# A helical minibinder against a Halomonas DUF433 protein

The starting design was a helical minibinder of 91 residues, modelled against a DUF433 domain-containing protein from Halomonas zhuhanensis.

Target sequence: MHGTCFNRVTFDPSIYNGKACIKNSQVPISTIVRKLASGSSAEQLLADNPYLEDKDILQALEYAAVCVTEIDRRRQGTDLT

Starting design: PSPEEEIEELLRAMEERFAGSPEAARLAREFRREIRRALREARRRGLTSNREMMREIYKVIERFMPRLSKLDSDDSNVFTPYLAEVGQVFA

Here is the predicted structure of the unmutated complex.
């Protein structure tokens, strides 16, 4: 029964126009990914966002990875006619 | 492509993606039916703005999010971003 991996992710149309965010912090997953890519450490991210937890960062990265994988999968299946 | 065409393409892609997974396939078919019903009801009520249409779609998504816990974690993980994509069509 407890198989849901993205239980920390939410999409609420009143919050950042429905962007995927971390539930308790309302931080967009894209913001987390961009900050890490620009050189912020996970420790800095947690310090800057007091409602954010280690598991939130992990789940944000896992979510982003699934999104990229599924986009790639659909492109490989695209009809070329 | 129109937002309605984009939604139909995503719904079809979901059903195809889960064709080998009976529980997820069933959930994807239910989701498609509920989204199509919500869009018809929104049109019947005269809702015309993208924001209004988006809110109606997110009501369906909210009902489906807890049901993902009944899928295995691989299917639940793949299902979740599809729901997010459908919710963003009118954004």
């Amino acid at each position: 029964m407890h198989g849901t991996c993205f239980n920390r992710v939410t999409f609420d149309p009143s919050i950042y126009n429905g962007k995927a965010c971390i539930k308790n912090s309302q931080v967009p997953i894209s913001t987390i990914v961009r900050k890490l890519a620009s050189g912020s450490s996970a420790e800095q991210l947690l310090a800057d966002n007091p409602y954010l937890e280690d598991k939130d960062i992990l789940q944000a990265l896992e979510y982003a990875a699934v999104c990229v994988t599924e986009i790639d999968r659909r492109r490989q299946g695209t009809d070329l006619t | 492509p129109s937002p309605e065409e984009e939604i139909e393409e995503l719904l079809r892609a979901m059903e195809e993606r889960f064709a080998g997974s009976p529980e997820a396939a069933r959930l994807a078919r239910e989701f498609r039916r509920e989204i199509r019903r919500a869009l018809r009801e929104a049109r019947r009520r005269g809702l015309t703005s993208n924001r209004e249409m988006m809110r109606e779609i997110y009501k369906v998504i909210e009902r489906f999010m807890p049901r993902l816990s009944k899928l295995d974690s691989d299917d639940s993980n793949v299902f979740t971003p599809y729901l997010a994509e459908v919710g963003q069509v009118f954004a």

Every structure and every statement about binding here came from computed predictions of the interface, with no experiment behind it.

The binder's helix 4 supplied most of the interface. Its Asn77, Thr80 and Ala84 covered the aromatic patch formed by target Phe6 and Phe11, and its Pro81 sat against Tyr63, Val66 and Cys67 on a target helix. Binder Tyr82 and Glu85 engaged target Arg74. From helix 3, binder Met54, Tyr58 and Met65 met the target's loops, while Arg17 reached from helix 1 to target Glu70.

In each round, a substitution was made in the incumbent, the best design so far, and judged against it.

## Round 1: R17Y

With R17Y, in helix 1, predicted affinity decreased. Binder Arg17 had formed a salt bridge with target Glu70 while lying against target Arg73, despite their shared positive charge. Tyrosine still leaned on Arg73 but could not form the bridge, a likely cause of the decline. Other contacts shifted too, and a new hydrogen bond from binder Tyr82 to target Glu70 did not compensate.

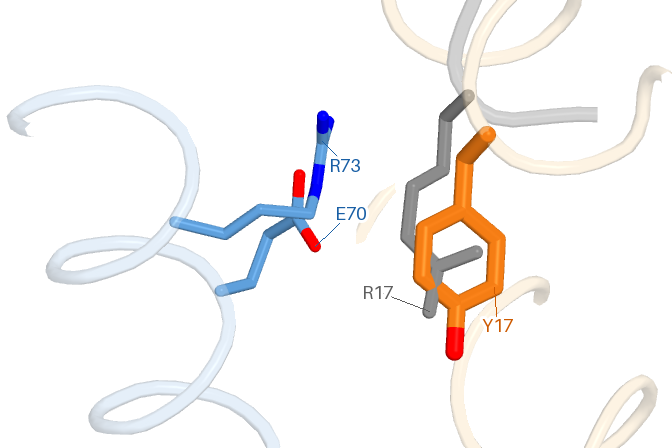
R17Y is shown with the old side chain in gray, the new one in orange, and target Glu70 and Arg73 in blue. The close-ups each come from a single predicted structure, whose polar contacts are dashed; the text follows the consensus of the predictions, so the two can differ.

## Round 2: R17D

R17D was predicted to be severely damaging. The variant could not be placed reliably on the target, so its contacts were unknown. Aspartate is short and negative, and it plausibly replaced attraction to target Glu70 with repulsion.

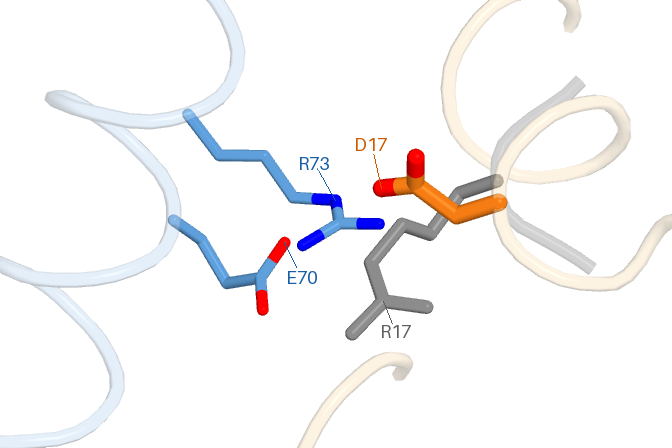
R17D is overlaid on the earlier design's pose, beside target Glu70 and Arg73.

## Round 3: R17H

Predicted affinity decreased with R17H, and the modelled binding arrangement became uncertain. Histidine is shorter than arginine and mostly uncharged at neutral pH, so it was probably a poor partner for target Glu70.

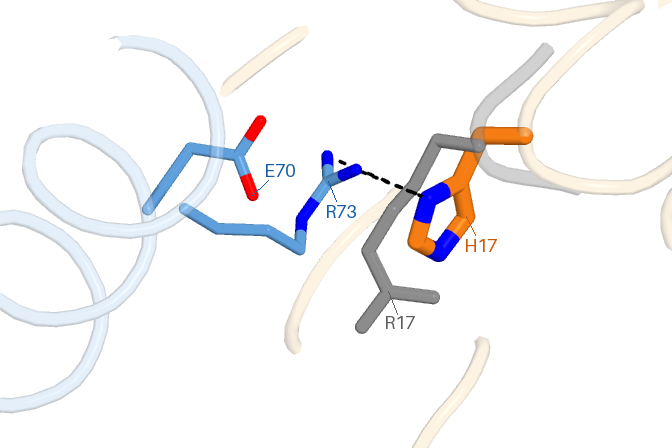
R17H is shown with target Glu70 and Arg73.

## Round 4: R17K

R17K was predicted to be damaging. Lysine preserved the positive charge, yet no dependable placement emerged. Charge alone therefore seemed insufficient. Pairing with target Glu70 may have required arginine's reach, or its flat guanidinium group, which can hydrogen-bond to both oxygens of a carboxylate.

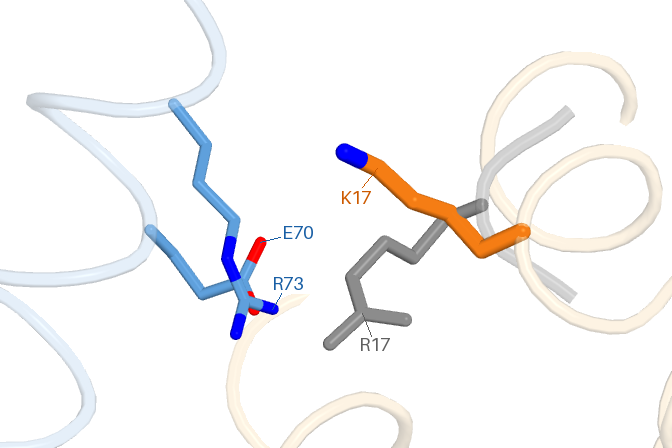
R17K appears beside target Glu70 and Arg73.

## Round 5: T80W

T80W, in helix 4, was predicted to be tolerated, and the incumbent stayed. Like threonine, tryptophan rested on target Phe6 and Phe11. It also reached target Tyr63 and hydrogen-bonded to the backbone of target Thr4. Among several shifts elsewhere, binder Asn77 lost contact with target Phe6, and binder Val78 with target Glu70. The large ring may have gained its contacts at its neighbours' expense.

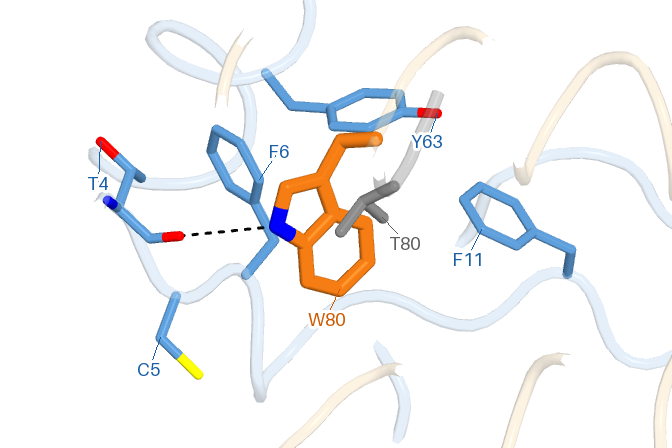
T80W is shown among target Thr4, Cys5, Phe6, Phe11 and Tyr63.

## Round 6: M54I

M54I, in helix 3, left predicted affinity about the same and was not kept. Methionine had lain against target Asn17, whereas the shorter, branched isoleucine only grazed target Pro13 and Asn17. Close packing here apparently contributed little.

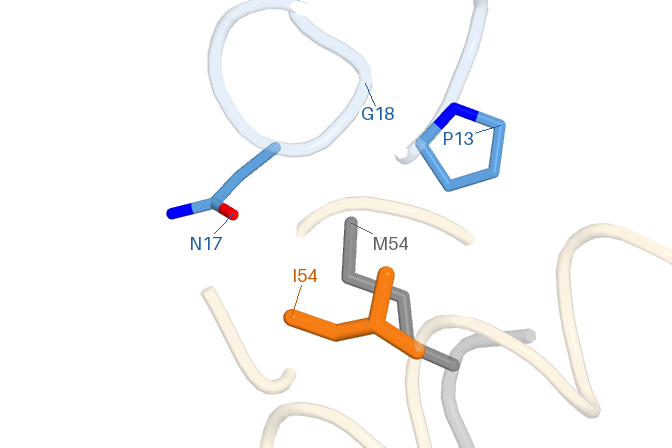
M54I is drawn with target Pro13, Asn17 and Gly18.

## Round 7: P81V

With P81V, in helix 4, predicted affinity increased greatly, and the variant became the incumbent. Valine touched the same target residues as proline had: Tyr63, Val66 and Cys67. Its branched side chain may have fitted this hydrophobic patch better. It also restored the backbone NH that proline lacks, which could have steadied the helix.

Contacts elsewhere moved both ways. For example, binder Met54 gained packing against target Pro13, while binder Thr80 drew away from target Phe11. These exchanges did not by themselves explain so large a gain.

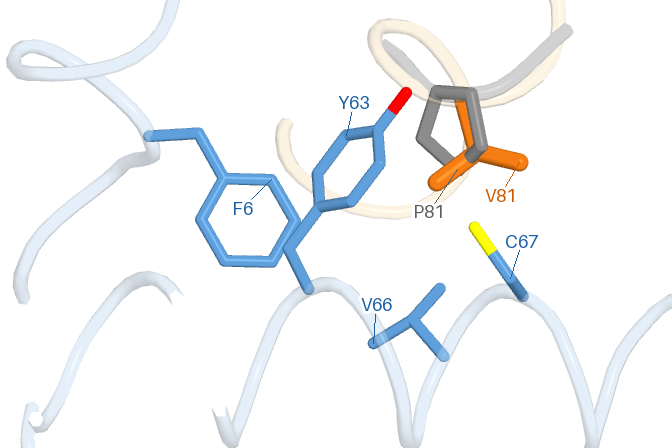
P81V is shown with target Phe6, Tyr63, Val66 and Cys67.

## Round 8: V78A

V78A, in helix 4 of the new incumbent, was predicted to be tolerated but was not carried forward. Alanine maintained valine's contact with target Glu70, suggesting that the extra methyl groups were dispensable. Next door, binder Asn77 traded a hydrogen bond to the backbone of target Phe6 for contact with target Val66.

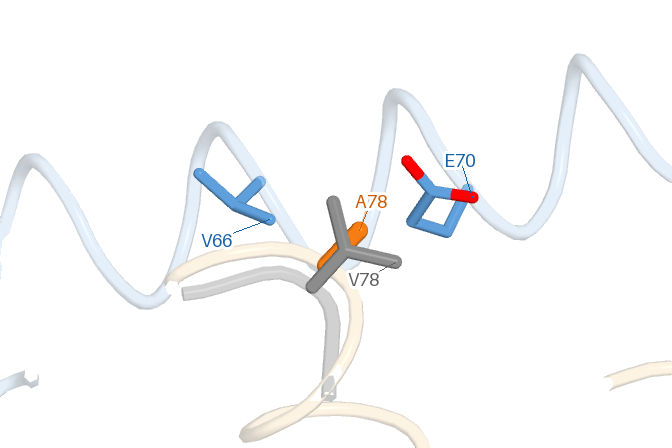
V78A appears alongside target Val66 and Glu70.

## Round 9: R17Q

R17Q decreased predicted affinity. Glutamine lay against target Arg73 and hydrogen-bonded to it, removing the close approach of like charges. However, it gave up both the packing and the salt bridge with target Glu70. As the earlier substitutions here had suggested, arginine's pairing with Glu70 seemed to outweigh any repulsion from Arg73.

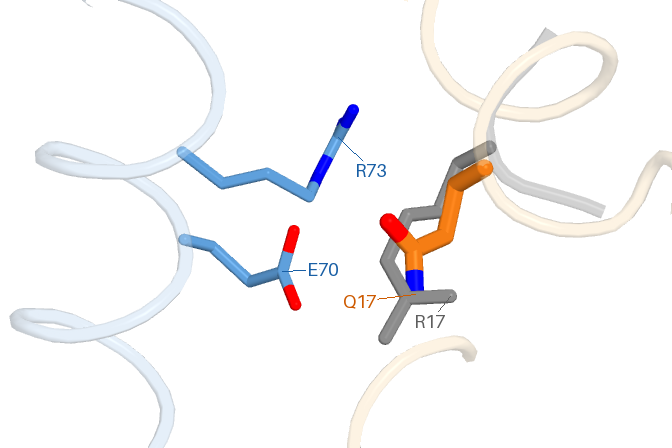
R17Q is drawn with target Glu70 and Arg73.

## Round 10: T80I

T80I was predicted to be damaging. Isoleucine met target Phe6 as threonine had, while binder Asn77 gained contact with target Cys5 and binder Gln88 lost its packing against target Gly18. These changes offered no clear explanation. Bulk alone was an unlikely cause, because tryptophan had been tolerated here, although that was before P81V.

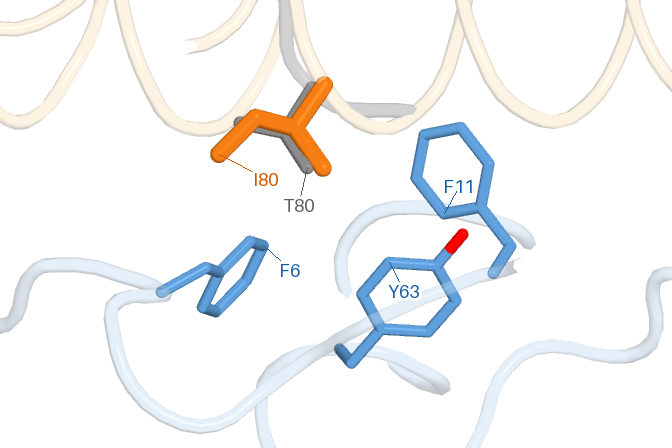
T80I is shown beside target Phe6, Phe11 and Tyr63.

## Round 11: A84G

A84G, in helix 4, was predicted to be advantageous, and it joined P81V in the incumbent. Alanine had pressed against target Phe11, whereas glycine only brushed target Phe11 and Tyr63. Binder Tyr58 left target Asp12 and settled against target Gly18, regaining a hydrogen bond to its backbone that had been lost with P81V. Binder Asn77 picked up target Cys5, while binder Met54 and Ile61 eased away from target Pro13 and Phe11, respectively.

Glycine usually costs a helix some stability. Here, removing a methyl group may have let the surrounding residues seat better against the target's loops.

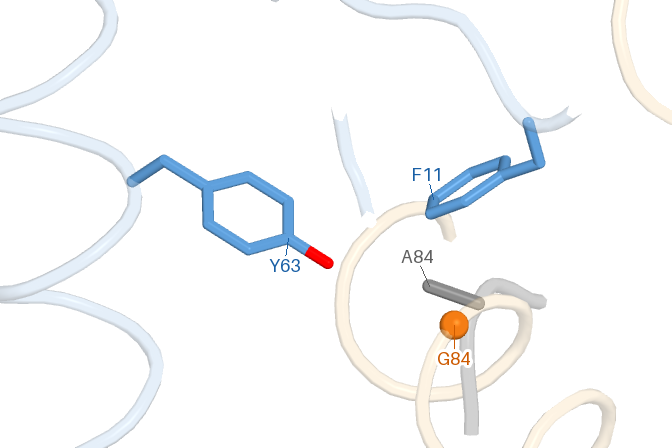
A84G is shown with target Phe11 and Tyr63.

## Round 12: E52A

Predicted affinity held steady with E52A, in helix 3, and the incumbent remained. Neither glutamate nor alanine made lasting contact with the target. Binder Ser73 lost its contact with target Gly3, at no evident cost.

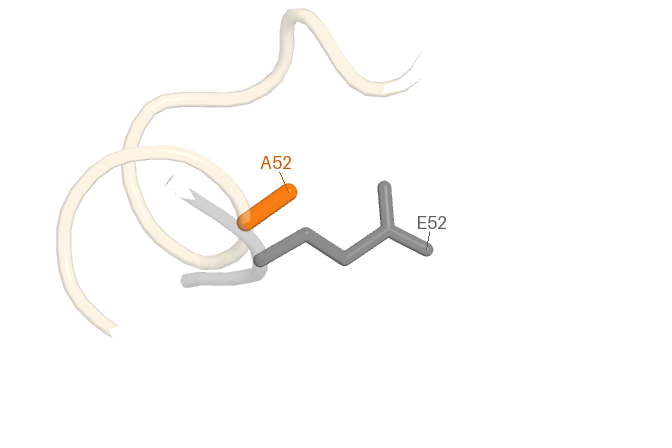
E52A is shown with no target residue close enough to draw.

## Round 13: K70R

K70R, in helix 3, was predicted to be neutral and was not adopted. The substitution conserved a positive charge, and neither side chain consistently reached the target, which probably explained the lack of effect.

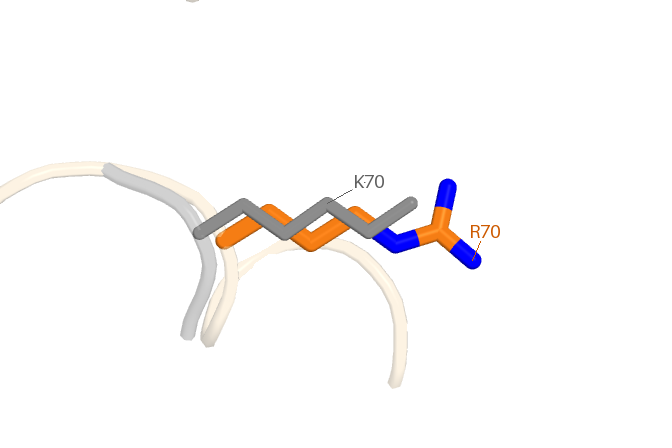
K70R appears without target residues, as none lay near enough.

## Round 14: I61L

I61L, in helix 3, made little difference to predicted affinity and was not retained. Isoleucine had skimmed target Phe11, and leucine had no persistent partner. Binder Ala13 gained contact with target Arg74, and binder Tyr82 a hydrogen bond to target Glu70, but these additions brought no net benefit.

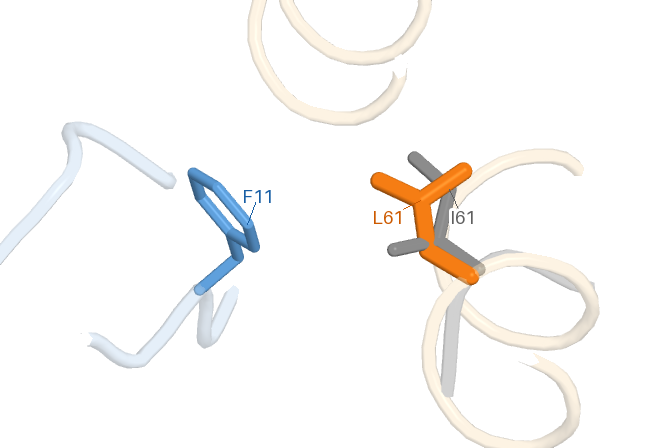
I61L is drawn with target Phe11.

## Round 15: E4L

E4L, near the start of helix 1, was predicted to be tolerated, leaving the incumbent in place. Neither residue engaged the target steadily, so the added hydrophobic surface presumably had nothing to cover at the interface.

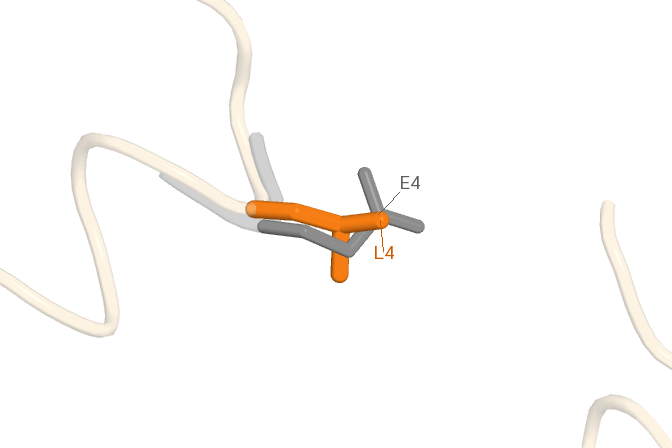
E4L is shown with no target residue within drawing range.

## Round 16: E62A

With E62A, in helix 3, predicted affinity was essentially unchanged, and the substitution was not kept. Binder Glu62 had no stable contact with the target to lose, and alanine made none.

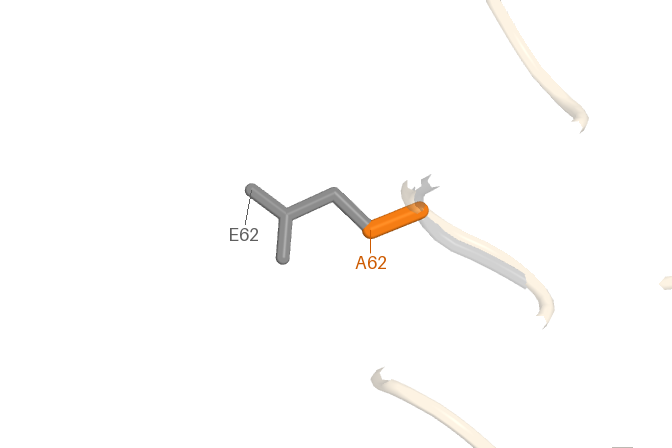
E62A appears with no target residue near enough to include.

## The final design

The best design carried P81V and A84G. Its predicted affinity was far higher than that of the starting design, and its interface was modelled with confidence.

Final sequence: PSPEEEIEELLRAMEERFAGSPEAARLAREFRREIRRALREARRRGLTSNREMMREIYKVIERFMPRLSKLDSDDSNVFTVYLGEVGQVFA

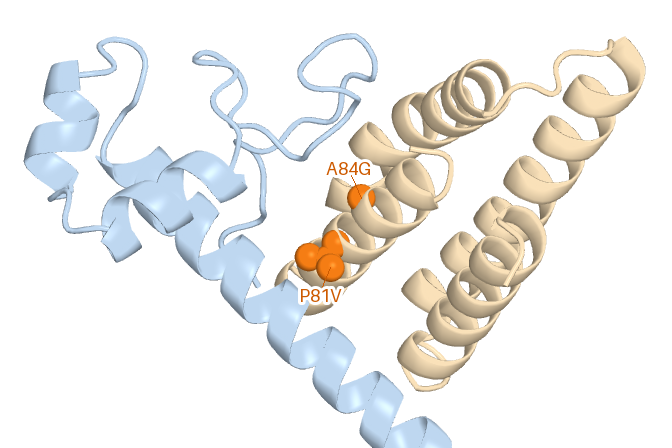
The whole final complex is shown with the target in pale blue, the binder in pale orange, and the side chains that differ from the start as orange spheres.

## What this target wants from a binder

The predictions favored arginine at binder position 17, paired with target Glu70. On helix 4, they favored valine over proline at position 81, against target Tyr63, Val66 and Cys67, and glycine over alanine at position 84, near target Phe11.

Around these positions, the final model placed binder Tyr58, Met65 and Thr80 against target Phe11. Binder Asn77, Tyr58 and Gln88 hydrogen-bonded to the backbone of the target's loops, and binder Tyr82 and Glu85 held target Arg74 through a hydrogen bond and a salt bridge. Apart from Thr80, these residues were never substituted, so their importance was inferred from contacts alone.

The predictions argued against isoleucine at binder position 80 and against every replacement tried for Arg17, including lysine and above all aspartate. They were indifferent to the substitutions tried at binder positions 4, 52, 54, 61, 62, 70 and 78, most of which had little or no contact with the target.